# Reading the interface between a minibinder and a Pseudomonas adhesin

We started with a 93-residue minibinder that laid an extended strand along a Pseudomonas adhesin, pairing backbone to backbone, while two of its helices rested against a target loop.

The adhesin sequence: MKYWIIPFAMLAAGSVFASNTVRKQVEVIAHIPAAAFYVVAENGWDTRVQELSYNVVTETLRPVVQRLIAKSTTGAIEARLEGPAQMNSGADAINLNVSINGVDLDNTAKIVVPESQRGNQVFIPIEISAQAGPYAPGSYSGMVNMTFETPLVSR

The starting binder: SYQNDGNRTRYNIPLFIPGAAENDAEQRAREQAAHDDFIEAYEAAKDPAIRREYAEIIAEFERFMARDDLSLEERKRRLAAFIRRMRAVYRRQ

Backbone model:
């Protein structure tokens, strides 16, 4: 009966050798994997404000170091900045460098996940670092805006 | 604006560096962060004389941090002085 957890009397049914018949019909089932593309922040870190902490002794800003989780089934993943990465306190500015998978970004598309990783989920480091000091005192805020892109269809 | 077209993902990552403390809780957080930086400098130093100078400043700083009778402005002044002393040692090594 399909309503009870099978009494494994199927072990006893092992004495049934009722069929030496080879089925001549082969069932063909194909599962075509869906195309997938994603770039997500590990543990959702992008939903929190990221602080570049200041070392008061060395007078340096510590980088933001995080990971992205990425996959594309259609090709390489490219990344670019949507404008200069910087932080401001009034008229004072701190320029930022954004590196993904060891690749420094600017406003041109750069490959950050190579074609050889097509179909694989990868963890790639992202580092947001500041230009060298000195830095004017103040509270700074800014935004890193970036776009990830992959081919629409496999090539 | 926001666009999701299946082969493109956009990120906007907010960043922050805090300024001067505006209350006692923020000031204590700044003091703890400075203490972490002082310890890091001490642990990285190789010269025993430099390490002793750091250790003396850090011991004084820890006694200062334990005070609960100082105004916010006095705590800011003392923190700045400790930072200057640590930087002076750092620049000599």
């Amino acid at each position: 009966m399909k309503y009870w957890i099978i009494p494994f009397a199927m072990l006893a049914a092992g004495s049934v050798f009722a069929s030496n018949t080879v089925r001549k019909q082969v069932e063909v089932i194909a599962h075509i994997p869906a195309a997938a593309f994603y770039v997500v922040a590990e543990n959702g870190w992008d939903t929190r404000v990221q602080e570049l902490s200041y070392n008061v002794v060395t007078e340096t800003l510590r980088p933001v170091v995080q990971r992205l989780i990425a996959k594309s089934t259609t090709g390489a993943i490219e990344a670019r900045l949507e404008g200069p990465a910087q932080m401001n306190s009034g008229a004072d500015a701190i320029n930022l460098n954004v590196s993904i998978n060891g690749v420094d970004l600017d406003n041109t598309a750069k490959i950050v996940v190579p074609e050889s990783q097509r179909g694989n989920q990868v963890f790639i480091p992202i580092e947001i670092s500041a230009q060298a000091g000195p830095y004017a005192p103040g509270s700074y805020s800014g935004m890193v805006n970036m776009t990830f892109e992959t081919p629409l269809v496999s090539r | 604006s926001y666009q999701n077209d299946g082969n493109r993902t956009r990120y906007n990552i907010p960043l922050f560096i805090p300024g001067a403390a505006e209350n006692d809780a923020e000031q204590r957080a700044r003091e703890q962060a400075a203490h972490d930086d002082f310890i890091e400098a001490y642990e990285a130093a190789k010269d025993p004389a430099i390490r002793r100078e750091y250790a003396e400043i850090i011991a004084e700083f820890e006694r200062f941090m334990a005070r609960d009778d100082l105004s916010l402005e006095e705590r800011k002044r003392r923190l700045a002085a400790f930072i200057r002393r640590m930087r002076a040692v750092y620049r000599r090594q």

The pairing strand spanned binder residues 8 to 17, and the helices met target residues 54 to 62. All structures and binding changes here were predicted by computation, and none was confirmed by measurement. Each mutant was compared with its parent, the best design up to that point.

## F16H

Binder Phe16 made backbone hydrogen bonds with target Gln50 and Leu52. Once F16H was introduced, the design became a weaker binder in the prediction. Histidine kept only the Gln50 bond, so this smaller, more polar ring may have supported the strand less well.

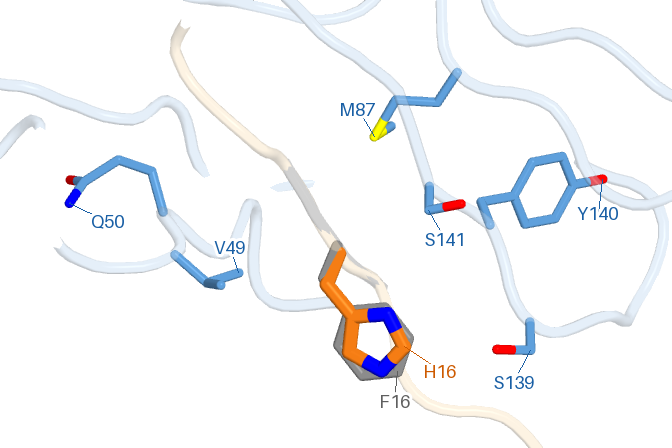
F16H near target Gln50 and Ser141, with the old side chain gray, the new one orange and target residues blue. Each close-up shows one of several predicted models, with close polar atoms joined by dashes; the text goes by what most predictions agree on, which may be fewer bonds.

## T9V

Binder Thr9 paired through its backbone with target Phe148. With T9V in place, predicted binding stayed about the same. Valine kept that bond and packed against target Phe37 and Phe148. The two side chains share a branched shape, which perhaps mattered more than polarity.

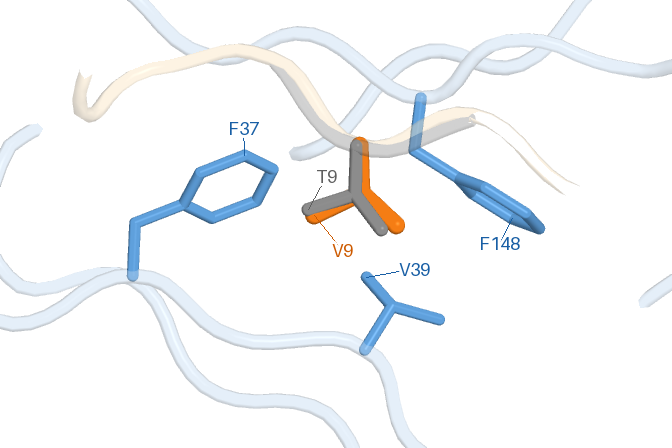
T9V beside target Phe37, Val39 and Phe148.

## L15V

Binder Leu15 touched target Gln50, Leu52, Met87 and Ile128 and paired with Gly142. Our model suggested that L15V enhanced recognition, and this mutant became the parent. Valine gave up Gln50 and Ile128 but settled against Gly142 and Val144, while binder Phe16 gained packing. A compact, strand-favoring side chain probably fitted this greasy site better.

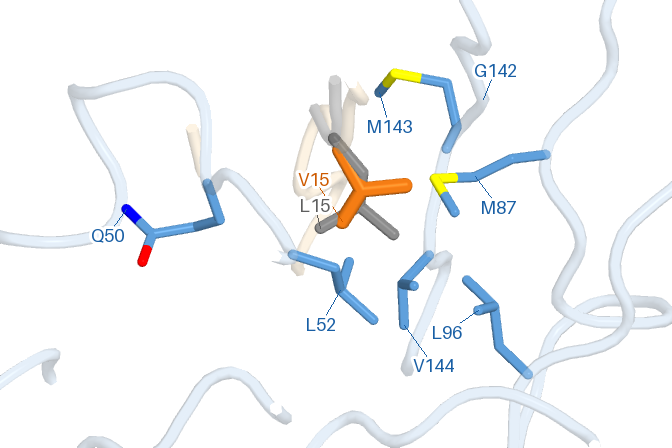
L15V among target Leu52, Met87, Gly142 and Val144.

## Y11M, I13L, V15Y and Y90L

In the binder, Tyr11 lay against target Val39, Met146 and Phe148, Ile13 against Trp45, Val15 against Leu52 and Met87, and Tyr90 against Val57 and Thr58. Predicted affinity fell far below the parent's. No reliable pose emerged. Reshaping several inward-facing side chains may have spoiled the strand's fit, but no single substitution could be blamed.

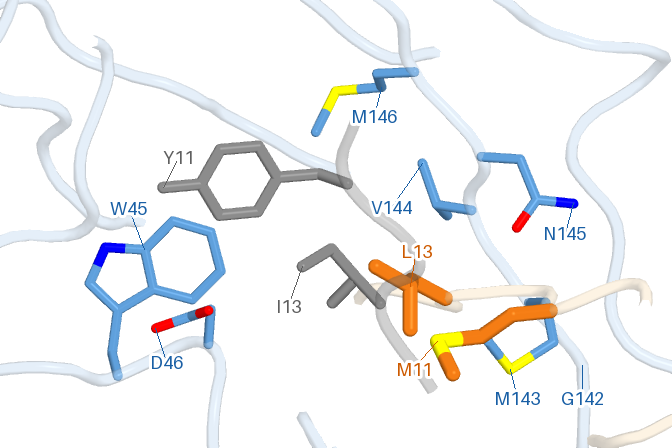
Y11M and I13L, laid onto the parent's pose, near target Trp45, Asp46 and Met146.

## N7D, R10E, F16W and R87K

Binder Asn7 hydrogen-bonded to target Thr150, Arg10 touched Thr147, Phe16 packed around Gln50, and Arg87 bonded to Tyr54, Val56 and Glu59. Once these substitutions were introduced, the design became a much weaker binder in the model. Asp7 and Lys87 lost hydrogen bonds, Glu10 only grazed the target, and Trp16 packed against Val49 alone. Binder Arg8 also lost its salt bridge to target Glu149. Added negative charge near that glutamate may have contributed.

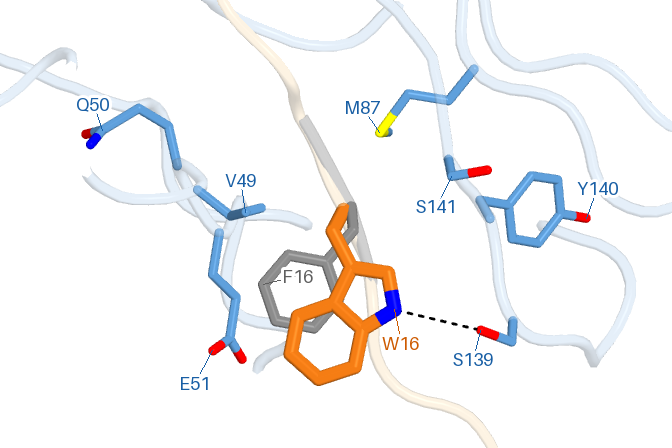
F16W beside target Val49, Gln50 and Glu51.

## E40D

Binder Glu40, on the first helix, formed a salt bridge with target Arg62. With E40D in place, the design was expected to bind much as before. Aspartate kept the bridge, suggesting that either acid could reach.

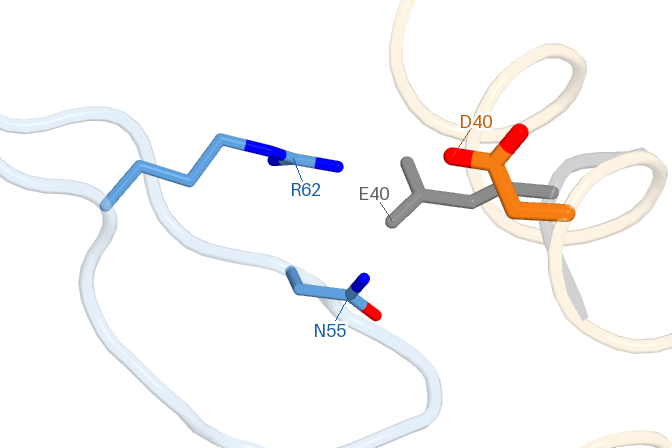
E40D near target Asn55 and Arg62.

## R8L

Binder Arg8 touched target Thr147 and formed a salt bridge with Glu149. Our model suggested that R8L severely hindered recognition. The pose shifted, leucine lay against target Glu82 and Thr147, and binder Asn7 lost its hold on Thr150. A positive side chain probably helped locate this end of the strand.

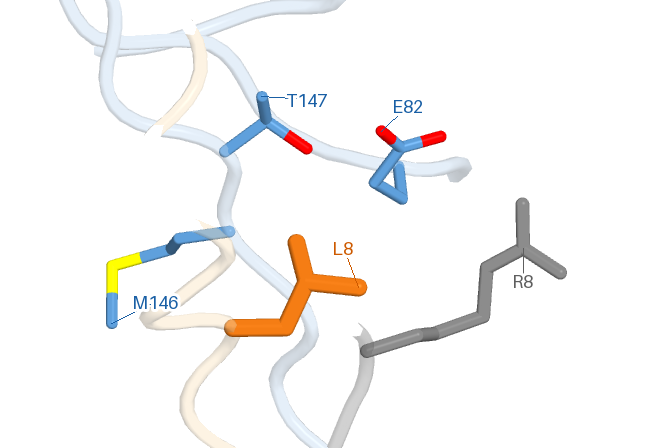
R8L, with the old binder laid onto the new pose, near target Glu82 and Thr147.

## T9N

Binder Thr9 had its backbone bond to target Phe148. With T9N, computed affinity dropped below the parent's. That bond survived, but binder Asn12 lost its hydrogen bond to target Asn145. Asparagine lacks the beta branching of threonine and valine and may have stabilized the strand less.

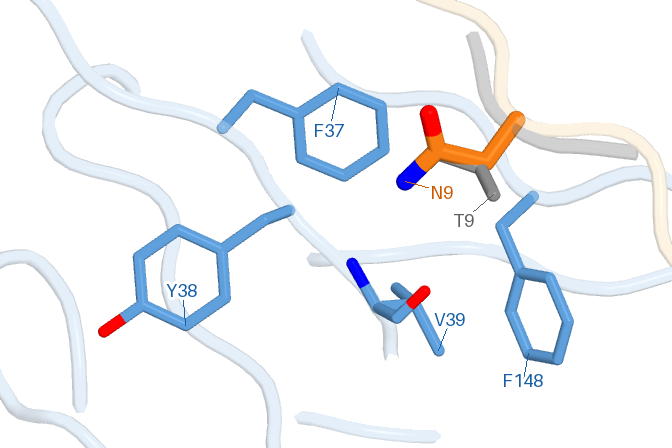
T9N beside target Phe37, Val39 and Phe148.

## R91G

Binder Arg91, near the end of the last helix, formed a salt bridge with target Glu59. Once R91G was introduced, predicted binding was neither tighter nor weaker. Glycine made no lasting contact, but binder Arg87 still paired with Glu59, perhaps making Arg91 redundant.

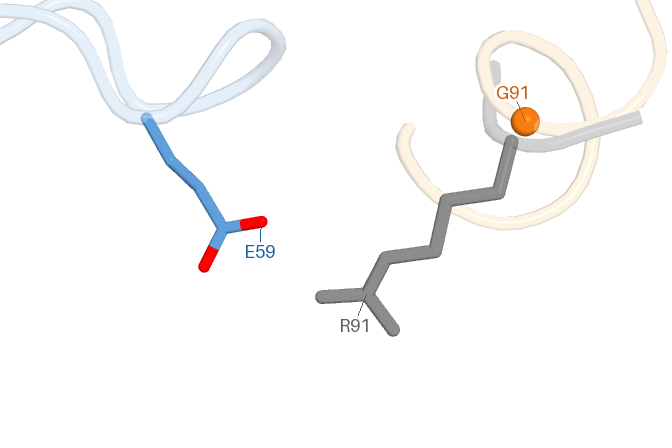
R91G near target Glu59.

## F16H alongside Val15

In this parent, binder Phe16 packed against target Val49, Gln50, Glu51 and Ser141. With F16H in place, the design was predicted to bind worse. Histidine kept both backbone bonds this time, so a broken bond could not be the general explanation. Packing against Gln50 disappeared, hinting that the larger, less polar ring covered this surface better.

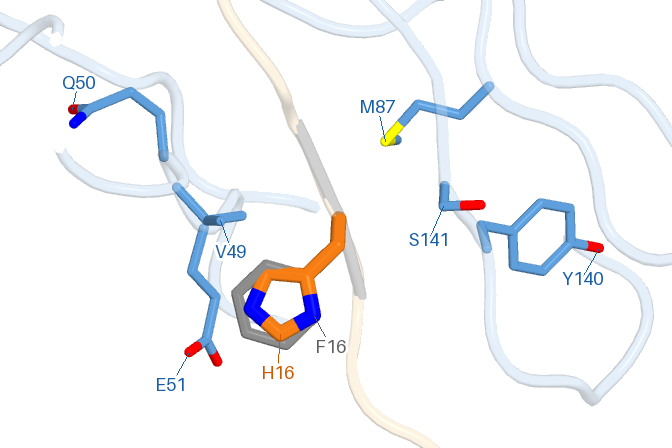
F16H beside target Val49, Gln50, Glu51 and Ser141.

## I17L

Binder Ile17 packed against target Leu61, Met87 and Tyr140, with backbone bonds to Ser139 and Tyr140. Our model suggested that I17L enhanced recognition, and it was carried forward. Leucine kept the same packing partners, while the Ser139 bond and some packing by binder Phe16 disappeared. The contacts did not explain the gain.

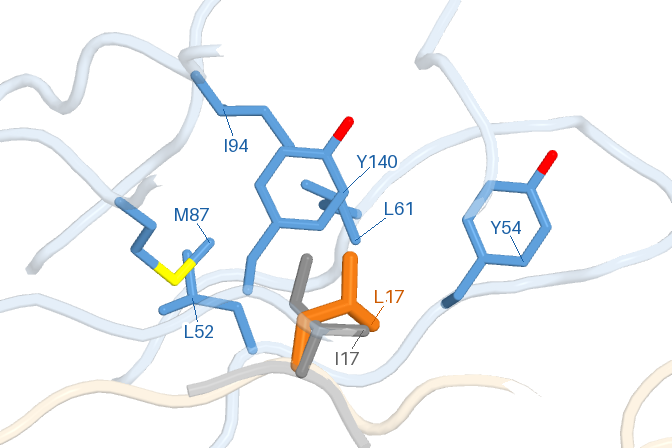
I17L among target Leu61, Met87 and Tyr140.

## Y2R, N4Q, Y11F and L17F

Binder Tyr2 and Asn4 had no stable target contacts. Tyr11 hydrogen-bonded to the backbone of target Val39 and Ala41, and Leu17 lay against Leu61, Met87 and Tyr140. Predicted affinity improved, making this mutant the parent.

Arg2 now touched target Val40, Gln4 bonded to the Phe37 backbone, and binder Ser1 paired with Asp46. Phe11 lost the hydroxyl's bonds but reached Leu68, while Phe17 added Tyr54 and Ile94. Both an engaged N-terminus and fuller hydrophobic packing could have helped, and their shares were not separable.

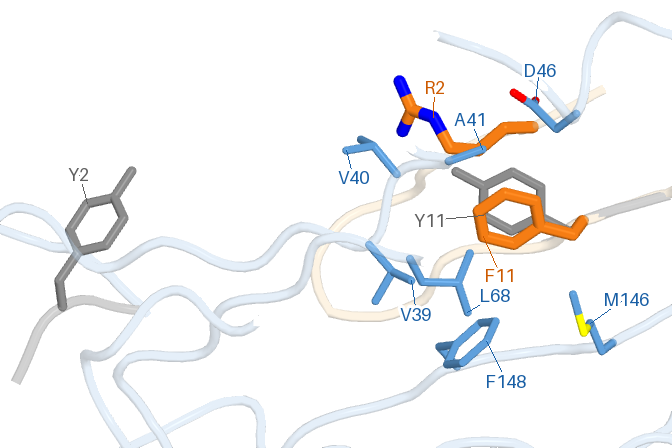
Y11F and Y2R near target Val39, Val40, Leu68 and Phe148.

## V15A

Binder Val15 packed against target Leu52, Met87, Gly142 and Val144. Once V15A was introduced, the design became a far weaker binder in the prediction. Alanine kept the backbone bond but packed only against Met87, probably leaving a cavity. Valine thus seemed to sit near the best size, between alanine and leucine.

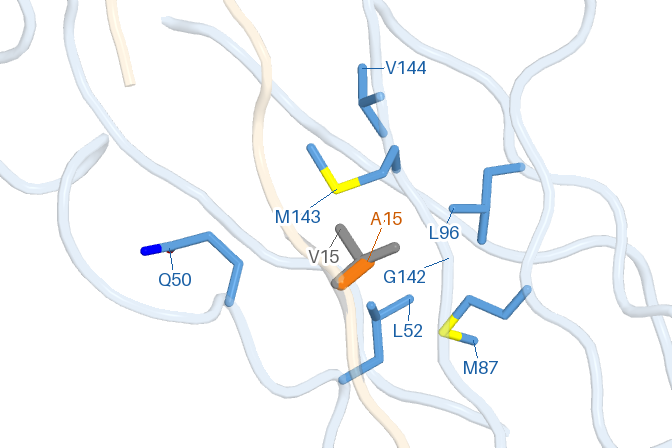
V15A among target Leu52, Met87 and Val144.

## R87Q

Binder Arg87 hydrogen-bonded to target Tyr54 and Val56 and formed a salt bridge with Glu59. With R87Q in place, expected binding hardly changed. Glutamine lost the bridge and the Tyr54 bond but kept the Val56 bond and the packing. Binder Arg91 remained to pair with Glu59, so either arginine may have sufficed.

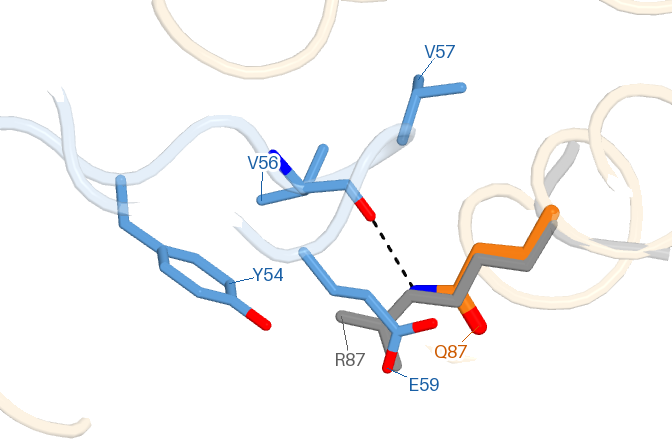
R87Q beside target Tyr54, Val56, Val57 and Glu59.

## N7K, R8L, V15A and F17T

Binder Asn7 and Arg8 held target Thr150 and Glu149, while Val15 and Phe17 occupied the hydrophobic sites around Met87. Our model suggested that these substitutions greatly hindered recognition. The strand slid, Ala15 paired with target Tyr140 instead of Gly142, and Thr17 scarcely reached the surface. R8L and V15A had each been damaging alone, so weakening both ends probably cost the strand its register.

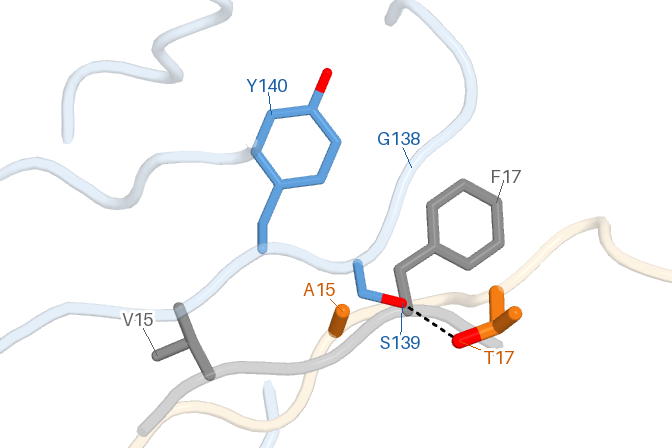
V15A and F17T, with the old binder laid onto the new pose, near target Gly138, Ser139 and Tyr140.

## F17Y

Binder Phe17 packed against target Tyr54, Leu61, Met87, Ile94 and Tyr140. With F17Y, computed affinity diminished. Tyrosine lost Met87 and Ile94, suggesting that its hydroxyl kept the ring from seating in this nonpolar pocket.

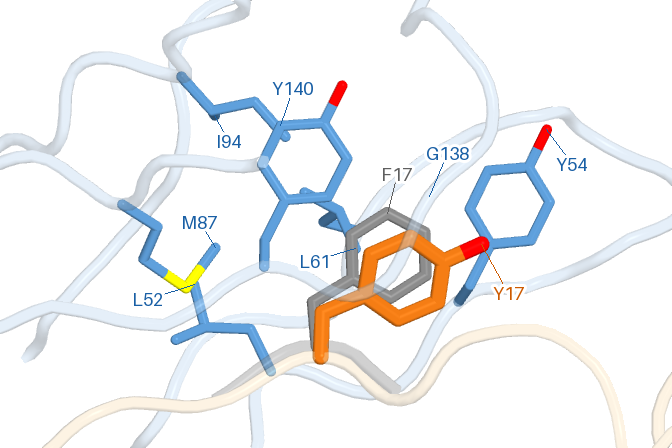
F17Y among target Tyr54, Leu61, Met87, Ile94 and Tyr140.

## R8K

Binder Arg8 packed against target Glu149 and formed a salt bridge with it. Once R8K was introduced, predicted binding was about the same. Lysine still touched Glu149 without the bridge, and binder Arg10 gained a bridge to target Glu82. Set beside R8L, this suggested that positive charge mattered more than one particular pairing.

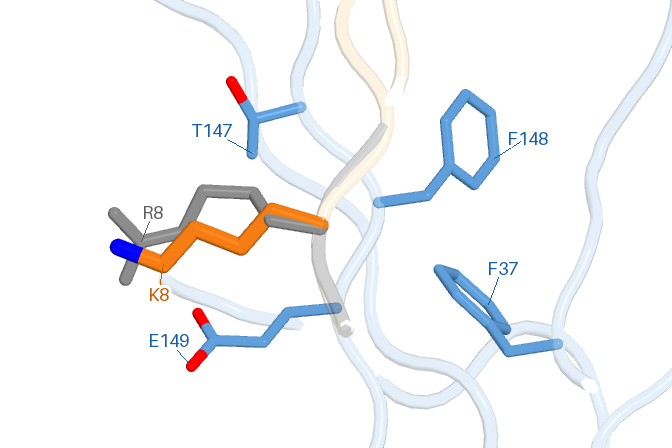
R8K near target Thr147 and Glu149.

## T9V, F11Y, F16H and F17V

Binder Thr9 paired with target Phe148, Phe11 reached Leu68, Phe16 touched Val49, and Phe17 filled the pocket by Ile94. With all these substitutions in place, the design was predicted to bind about as well, and the parent was kept. Val9 touched target Phe37, Tyr11 regained its hydroxyl bonds, His16 kept the old contacts, and Val17 lost Tyr54 and Ile94. Gains may have offset losses, since F16H alone had been unfavorable in earlier parents. Evidently neither Phe11 nor Phe17 was indispensable in this combination.

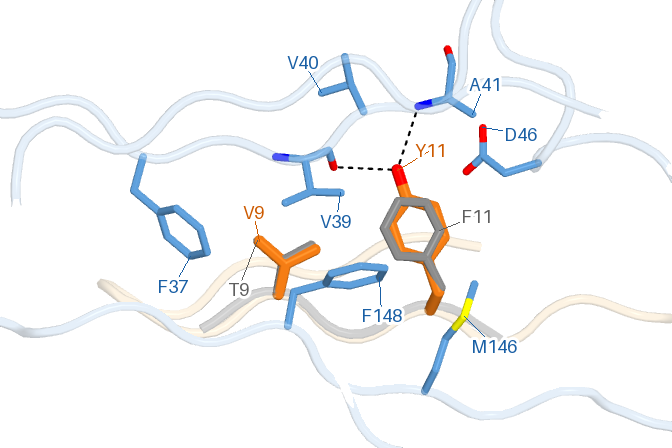
F11Y and T9V near target Phe37, Val39, Ala41 and Phe148.

## The design and its target

The best design carried Y2R, N4Q, Y11F, L15V and I17F. It had a confidently modelled interface and was predicted to bind far better than the start.

Its sequence: SRQQDGNRTRFNIPVFFPGAAENDAEQRAREQAAHDDFIEAYEAAKDPAIRREYAEIIAEFERFMARDDLSLEERKRRLAAFIRRMRAVYRRQ

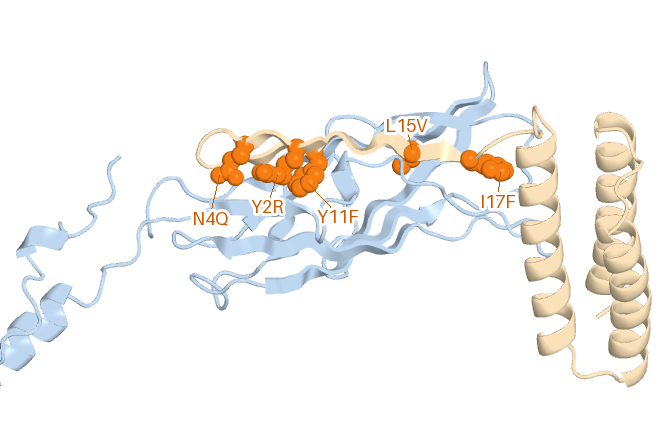
The final complex, with the target pale blue, the binder pale orange and side chains that differ from the start as orange spheres.

The predictions favored a strand held in register along target residues 140 to 150. They favored a positive side chain at binder position 8, a beta-branched one at 9, and phenylalanine over histidine at 16. Valine suited 15, and 17 wanted a hydrophobic residue, with leucine or phenylalanine in the improved designs. An aromatic ring at 11 and isoleucine at 13 persisted in every parent, though neither position was tested alone. The helices tolerated single changes at 40, 87 and 91.

The predictions argued against leucine at 8, asparagine at 9, alanine at 15 and tyrosine at 17, and against giving up the strand's charge and hydrophobic fit together.